Designing a minibinder against a cytochrome c domain-containing protein

The target is a cytochrome c domain-containing protein from Gammaproteobacteria.

Target sequence: MLSKAVWPGLTAGLLLLASLPAVAETDGKQLYQQHCAKCHGDNGRANTLRGWLSFAQNLSKTKWQDRTSDDEIIAAIQQGPGAMPAYAEKFSADEQQSLVQYVRGLRQL

Starting binder sequence: NKFTKKEIQMVMKYTRMYGETGDPEYIDRIIAIFEKFGAGDVDFEEDEDYEANEEELQEELYELLLKLNQ

Predicted structure:
């Protein structure tokens, strides 16, 4: 009995699943740092001079996080209340959702 | 450095214009004045229930400018 275990088909059977790296995700952290952090702060506390002057929401407060729905955060991103810019035409729906998820991560524990 | 009388007047004017128009360009102008004198990194106390209004902001900003000039 030859112990040859020739398995030429196994590598071809490895579907393209591994060829799909982590989905090319819209990076909520990068969007936040580029567009939001100047007012809301890197940590969401909005306690910088610019944040204070612009009445930026402290995104890290647990009361605010609990009372504010994802849809309300999306609406604020789209509409740009007060000094906040409107992003409805700058961010895709996927980008807006990624940003909401990042904002949820700013919750102060 | 100290803020001149003209710079204080400009900060207060831009604060009013921001309150009247909502145009964030006025905030940019205020920040530029503070950065010129190395005061752009001022941090403020967090208040979990703080809800600023424009009149209160104007008073606090004026007091801050006087404090920084001391």
């Amino acid at each position: 009995m030859l112990s040859k275990a020739v398995w030429p088909g196994l590598t071809a059977g490895l579907l393209l699943l591994a060829s799909l790296p982590a989905v090319a995700e819209t990076d909520g952290k990068q969007l936040y740092q580029q567009h939001c952090a100047k007012c809301h702060g890197d940590n969401g506390r909005a306690n910088t001079l610019r944040g204070w002057l612009s009445f930026a929401q402290n995104l890290s407060k647990t009361k605010w996080q609990d009372r504010t729905s994802d849809d309300e955060i999306i609406a604020a991103i789209q509409q740009g209340p007060g000094a906040m810019p409107a992003y409805a035409e700058k961010f895709s729906a996927d980008e807006q959702q990624s940003l909401v998820q990042y904002v949820r991560g700013l919750r102060q524990l | 450095n100290k803020f001149t009388k003209k710079e204080i007047q400009m900060v207060m004017k831009y604060t009013r214009m921001y309150g009247e128009t909502g145009d964030p360009e006025y905030i940019d102008r205020i920040i530029a004045i503070f950065e010129k004198f190395g005061a752009g990194d001022v941090d403020f106390e967090e208040d979990e229930d703080y809800e600023a209004n424009e009149e209160e902001l104007q008073e606090e900003l004026y007091e801050l400018l006087l404090k920084l000039n001391q």

Every structure and effect on binding here is a computed estimate, presumably a reasonable one, and none has been measured.

1. Q: Is the binder mutant Phe44Val with Glu60Leu worth pursuing? A: Not for binding, which is predicted to stay about level, so the starting design remains the parent. In the binder's loop, valine keeps the backbone hydrogen bond to target Asn47, which needs no particular side chain, but loses contact with target Leu49. On helix 3, leucine rests against target Trp52 as glutamate did. Loop bonds to target Lys61 and Lys63 disappear at no evident net cost.

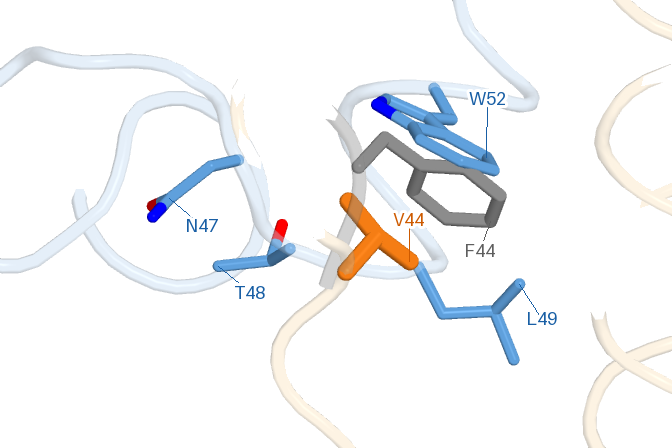
Phe44Val beside target Asn47, Thr48, Leu49 and Trp52, with the old side chain gray, the new one orange and the target's residues blue. These views use one predicted model apiece and draw its polar contacts as dashes; the text goes by what most predictions agree on, which may be fewer bonds.

2. Q: Does Leu64Asp improve complementarity with the target? A: No, predicted binding worsens sharply. This helix 3 leucine only grazes target Trp52, yet the mutant cannot be placed reliably. A charge here may disturb the binder's own packing or the greasy surface beside the tryptophan.

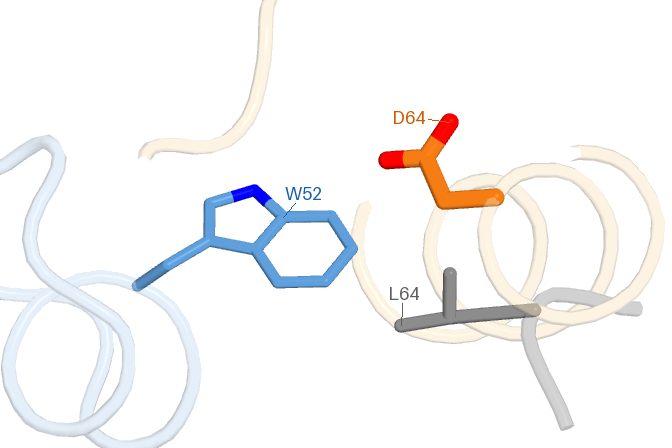
Leu64Asp beside target Trp52.

3. Q: Does Glu60Arg with Leu61Lys reduce binding? A: Yes, it is predicted to. In the parent, both helix 3 residues lie against target Trp52, and Leu61 also meets target Leu53. The mutant has no dependable bound arrangement. Burying lysine's charge is a plausible cause, though the arginine may contribute.

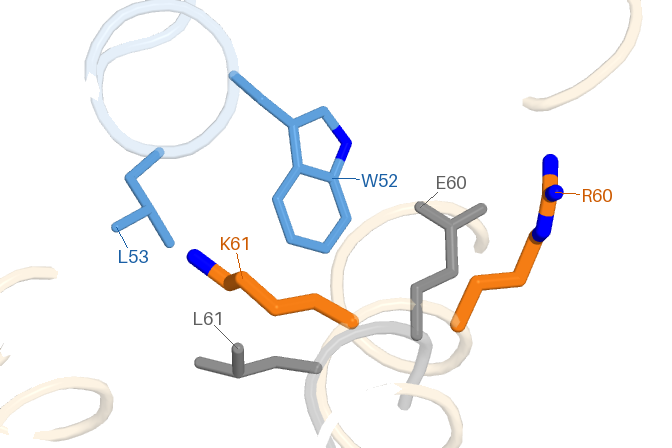
Leu61Lys and Glu60Arg laid onto the parent's pose, beside target Trp52 and Leu53.

4. Q: Would Glu48Asp count as an affinity-maturing change? A: No, computed affinity stays about flat. The loop glutamate lies against target Lys61 and hydrogen-bonds to it through the backbone, whereas the shorter aspartate hardly reaches it. Neighbouring bonds to target Lys61 and Lys63 also go, suggesting that these polar links add little.

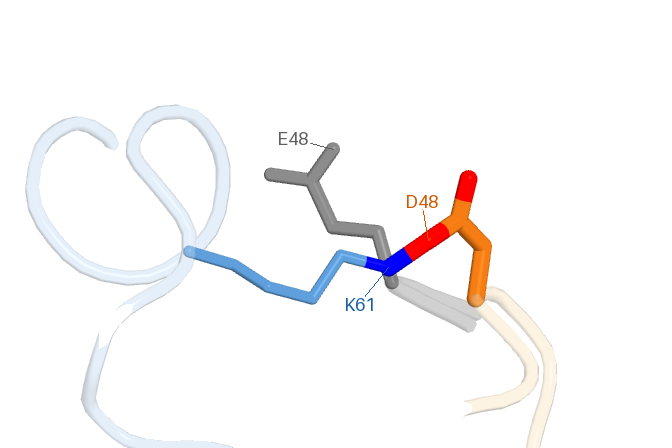
Glu48Asp beside target Lys61, with the parent laid onto the mutant's pose.

5. Q: How does Phe44Val with Glu60Phe fare against the parent? A: It fares worse in the prediction. Binder Phe44 touched target Thr48, Leu49 and Trp52, and binder Glu60 touched that same tryptophan; the new contacts are uncertain. Only position 60 differs from the first mutant, so phenylalanine suits it less than leucine here, perhaps because the ring is too bulky.

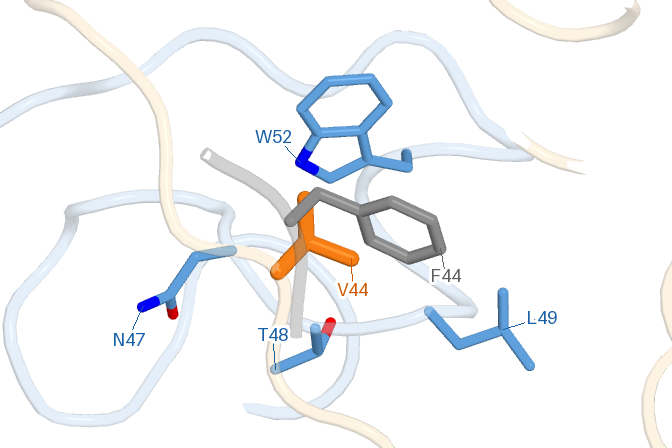
Phe44Val with target Asn47, Thr48, Leu49 and Trp52.

6. Q: Is Asp49Glu worth pursuing? A: Not for binding, which is predicted to be essentially unchanged. The longer loop residue keeps its charge but trades a salt bridge with target Lys63 for a glancing touch on target Lys61. Water may compete for that bridge, making it cheap to lose.

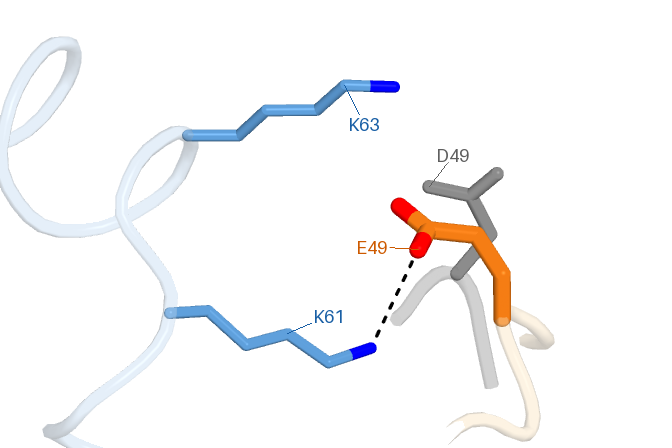
Asp49Glu near target Lys61 and Lys63.

7. Q: Does Glu48Asp with Glu54Val improve the fit to the target? A: No, modelled binding is much the same. Binder Asp48 now forms a salt bridge with target Lys61, while the loop's backbone bonds to that lysine vanish. On helix 3, valine only brushes target Phe55, where glutamate lay against the ring. These shifts may cancel, or each may matter little.

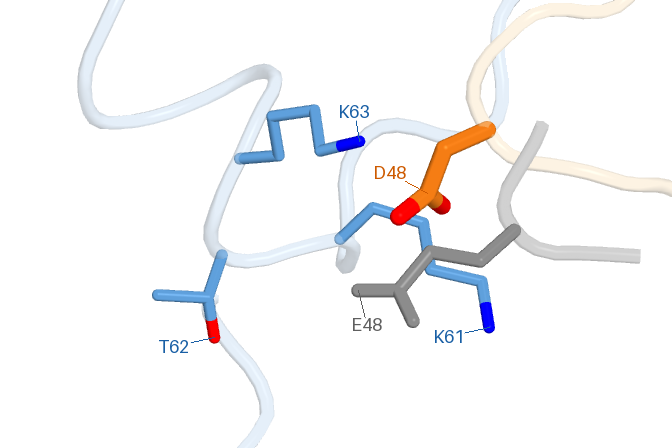
Glu48Asp near target Lys61, Thr62 and Lys63.

8. Q: Do Asp28Pro, Glu46Tyr and Glu48Asp together reduce binding? A: Yes, predicted binding falls, and no placement is convincing. The changes remove the charges that paired binder Asp28 with target Arg50 and binder Glu46 with target Arg45. Proline could also distort helix 2. Glu48Asp was tolerated alone, so suspicion falls on the other two.

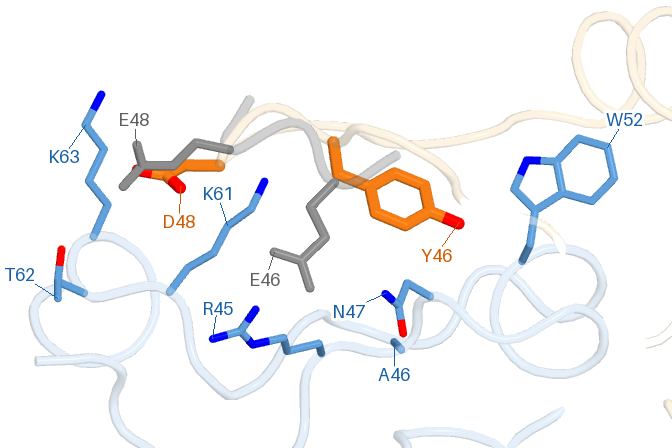
Glu48Asp and Glu46Tyr laid onto the parent's pose, near target residues including Arg45, Trp52 and Lys61.

9. Q: Would Ala52Lys with Leu61Tyr mature affinity? A: No, expected affinity erodes badly. Binder Ala52, in the loop, sat against target Phe55, and binder Leu61 against target Trp52 and Leu53. The mutant's position is unresolved, but both replacements are larger and more polar, and either could disrupt this hydrophobic patch.

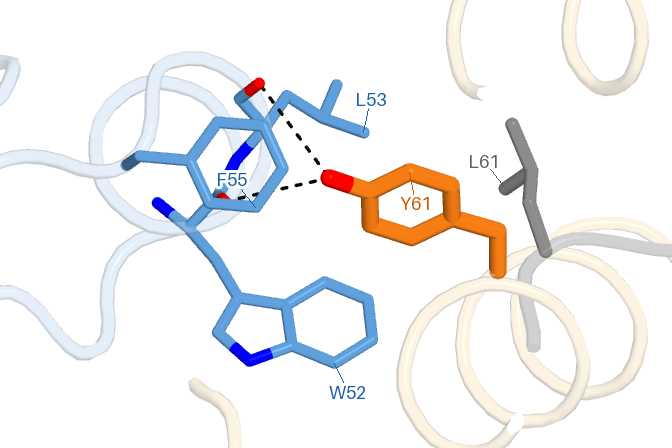
Leu61Tyr beside target Trp52, Leu53 and Phe55.

10. Q: How does Thr15Tyr with Phe44Val compare with the parent, still the starting design? A: It is predicted to fare better, and becomes the parent. On helix 1, threonine made no lasting target contact, whereas tyrosine reaches target Leu53, lying against it and hydrogen-bonding to its backbone. Binder Val44 keeps the backbone bond to target Asn47. Tyrosine is the likelier source of the gain, since earlier mutants with Val44 did not improve, but neither change is tested alone.

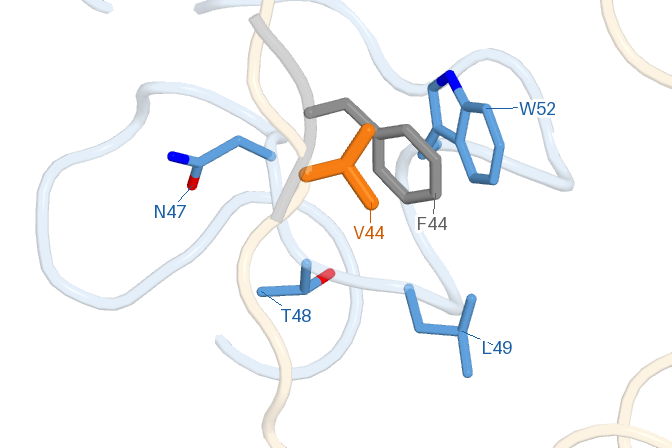
Phe44Val among target Asn47, Thr48, Leu49 and Trp52.

11. Q: Is Ile27Val with Ile31Leu worth pursuing? A: No, it is expected to bind worse. On helix 2, Ile27 nestled against target Leu53, which the shorter valine scarcely reaches. Binder Leu31 still meets target Leu49 and Arg50. Lost packing at position 27 may explain the drop, though leucine's different branching could matter too.

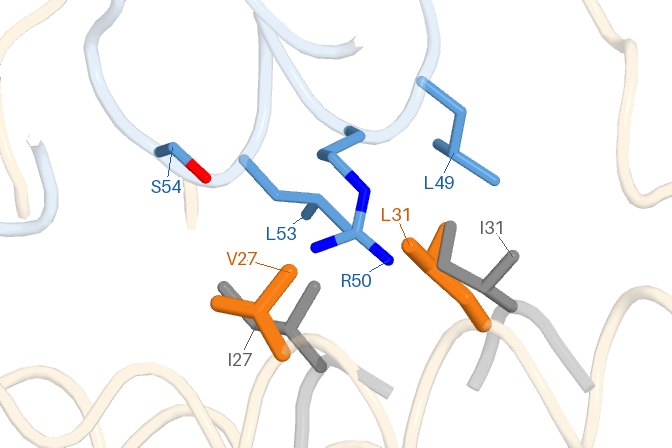
Ile31Leu and Ile27Val beside target Leu49, Arg50, Leu53 and Ser54.

12. Q: Does Glu51Pro improve complementarity? A: No, computed binding is about unchanged. The loop glutamate had no consistent target partner, and proline only skims target Trp52 and Phe55, apparently burying too little surface to help.

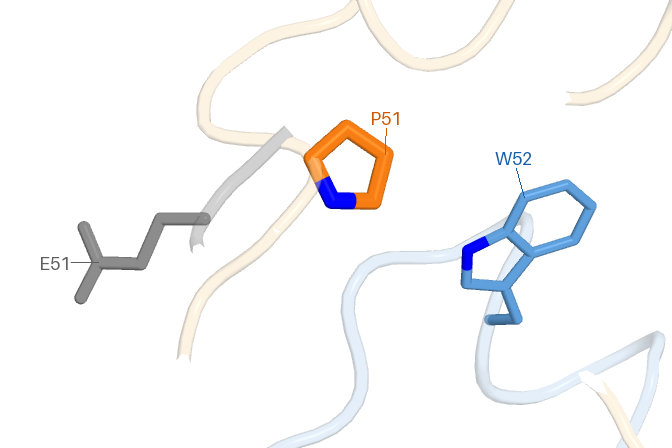
Glu51Pro near target Trp52.

13. Q: Does Leu57Lys reduce binding? A: No, predicted binding increases, and this mutant becomes the parent. The helix 3 leucine touched target Trp52, Leu53 and Phe55. Lysine gives up Leu53 but keeps both aromatic partners and adds a hydrogen bond to the target's Trp52 backbone. Its hydrocarbon stem seems to do much of leucine's job while its amino tip finds a polar partner.

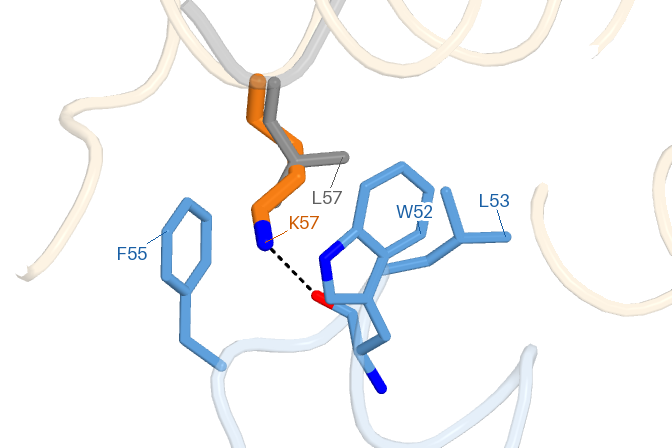
Leu57Lys beside target Trp52, Leu53 and Phe55.

14. Q: Would Asn53Ile with Glu60Val be considered affinity-maturing? A: No, modelled affinity stays roughly flat, and the parent is kept. Binder loop residue 53 only grazes target Phe55 in either form, and valine takes over glutamate's contact with target Trp52. Contacts elsewhere come and go, and the added hydrophobicity brings no evident benefit.

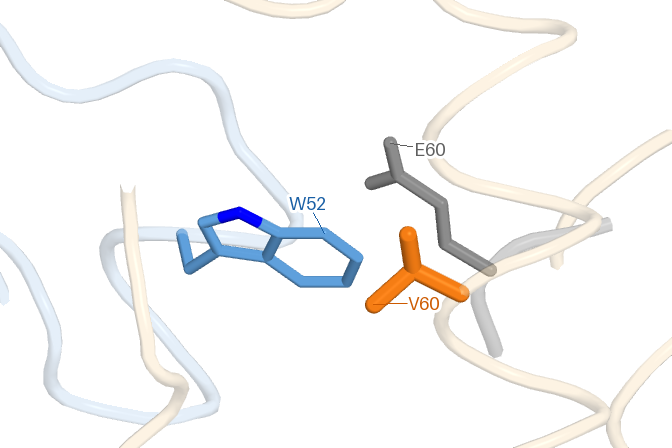
Glu60Val beside target Trp52.

15. Q: How does Asp43Gln with Glu54Ile fare against the parent? A: It fares better in the prediction, and both changes are carried forward. Binder loop residue 43 hardly meets target Asn47, before or after. Isoleucine retains glutamate's contact with target Phe55, and binder Ala52 and Glu46 gain contacts with target Phe55 and Arg45, respectively. A sizeable nonpolar neighbour may suit the ring, though the smaller valine brought no gain in the seventh mutant. Neither change is isolated.

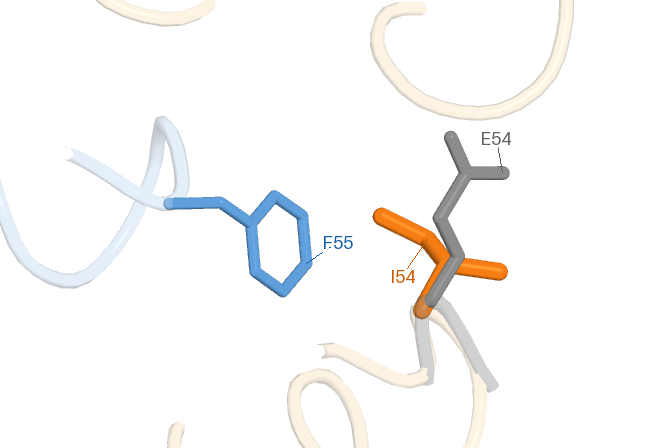
Glu54Ile beside target Phe55.

16. Q: Is the mutant with Asp28Glu, Ile31Val and Ile54Phe worth pursuing? A: Yes, it is predicted to bind better, and becomes the parent. On helix 2, the longer Glu28 keeps the salt bridge to target Arg50 and now also lies against it, as does binder Ile27. Binder Val31 still meets target Leu49 and Arg50, while binder Phe54 makes less contact with target Phe55 than isoleucine did. A closer fit around the arginine is a reasonable inference, but the credit belongs to the set.

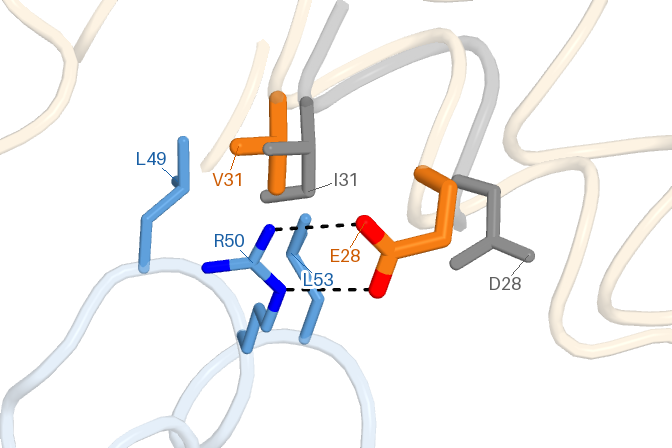
Ile31Val and Asp28Glu beside target Leu49, Arg50 and Leu53.

17. Q: Does Tyr15Thr with Gln43Asp improve the fit at the interface? A: No, predicted binding worsens greatly, and the parent stays. Threonine loses both the packing against target Leu53 and the hydrogen bond to its backbone, and binder contacts with target Arg50 and Leu49 thin out. Binder residue 43 is peripheral in either form, so losing tyrosine probably matters most, though the two changes are not separated.

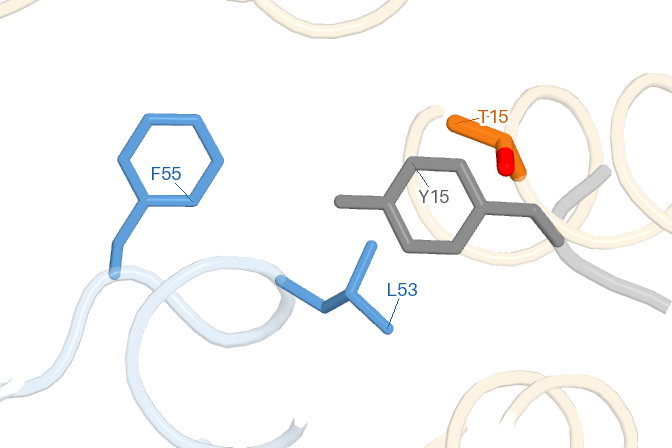
Tyr15Thr near target Leu53 and Phe55.

The best design overall is the sixteenth mutant, predicted to bind far better than the start and with a confidently modelled interface. It carries Thr15Tyr, Asp28Glu, Ile31Val, Asp43Gln, Phe44Val, Glu54Phe and Leu57Lys.

Final binder sequence: NKFTKKEIQMVMKYYRMYGETGDPEYIERIVAIFEKFGAGDVQVEEDEDYEANFEEKQEELYELLLKLNQ

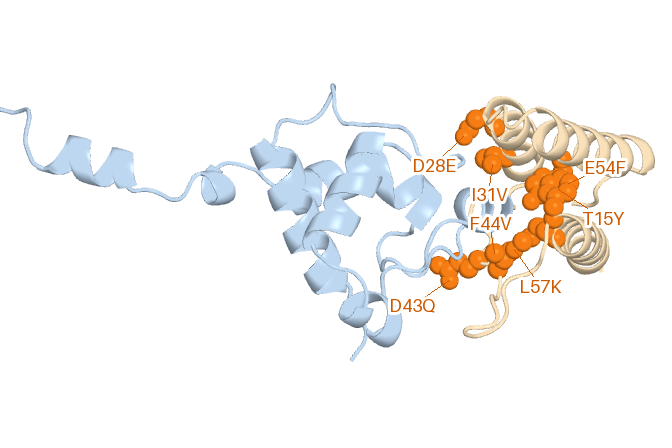
The final complex, with the target pale blue, the binder pale orange and the side chains that differ from the start as orange spheres.

What does this target want from a binder? The predictions favor nonpolar cover over target Leu49, Trp52, Leu53 and Phe55, combined with hydrogen bonds to the target's backbone. Binder Tyr15 and Lys57 each supply both, and binder position 44 pairs its backbone with target Asn47 as either valine or phenylalanine. On helix 2, they favor isoleucine at 27 with glutamate at 28 and valine at 31, gathered around target Arg50. On helix 3, they favor keeping leucine at 61 and 64, beside target Trp52.

The predictions argue against aspartate at binder position 64, and against phenylalanine at 60 alongside Val44, although leucine and valine are tolerated at 60. Less certainly, since these changes came with others, they disfavor threonine at 15, valine at 27, proline at 28, and lysine or tyrosine at 61. Swapping one acid for the other at binder loop positions 48 and 49 is expected to do little.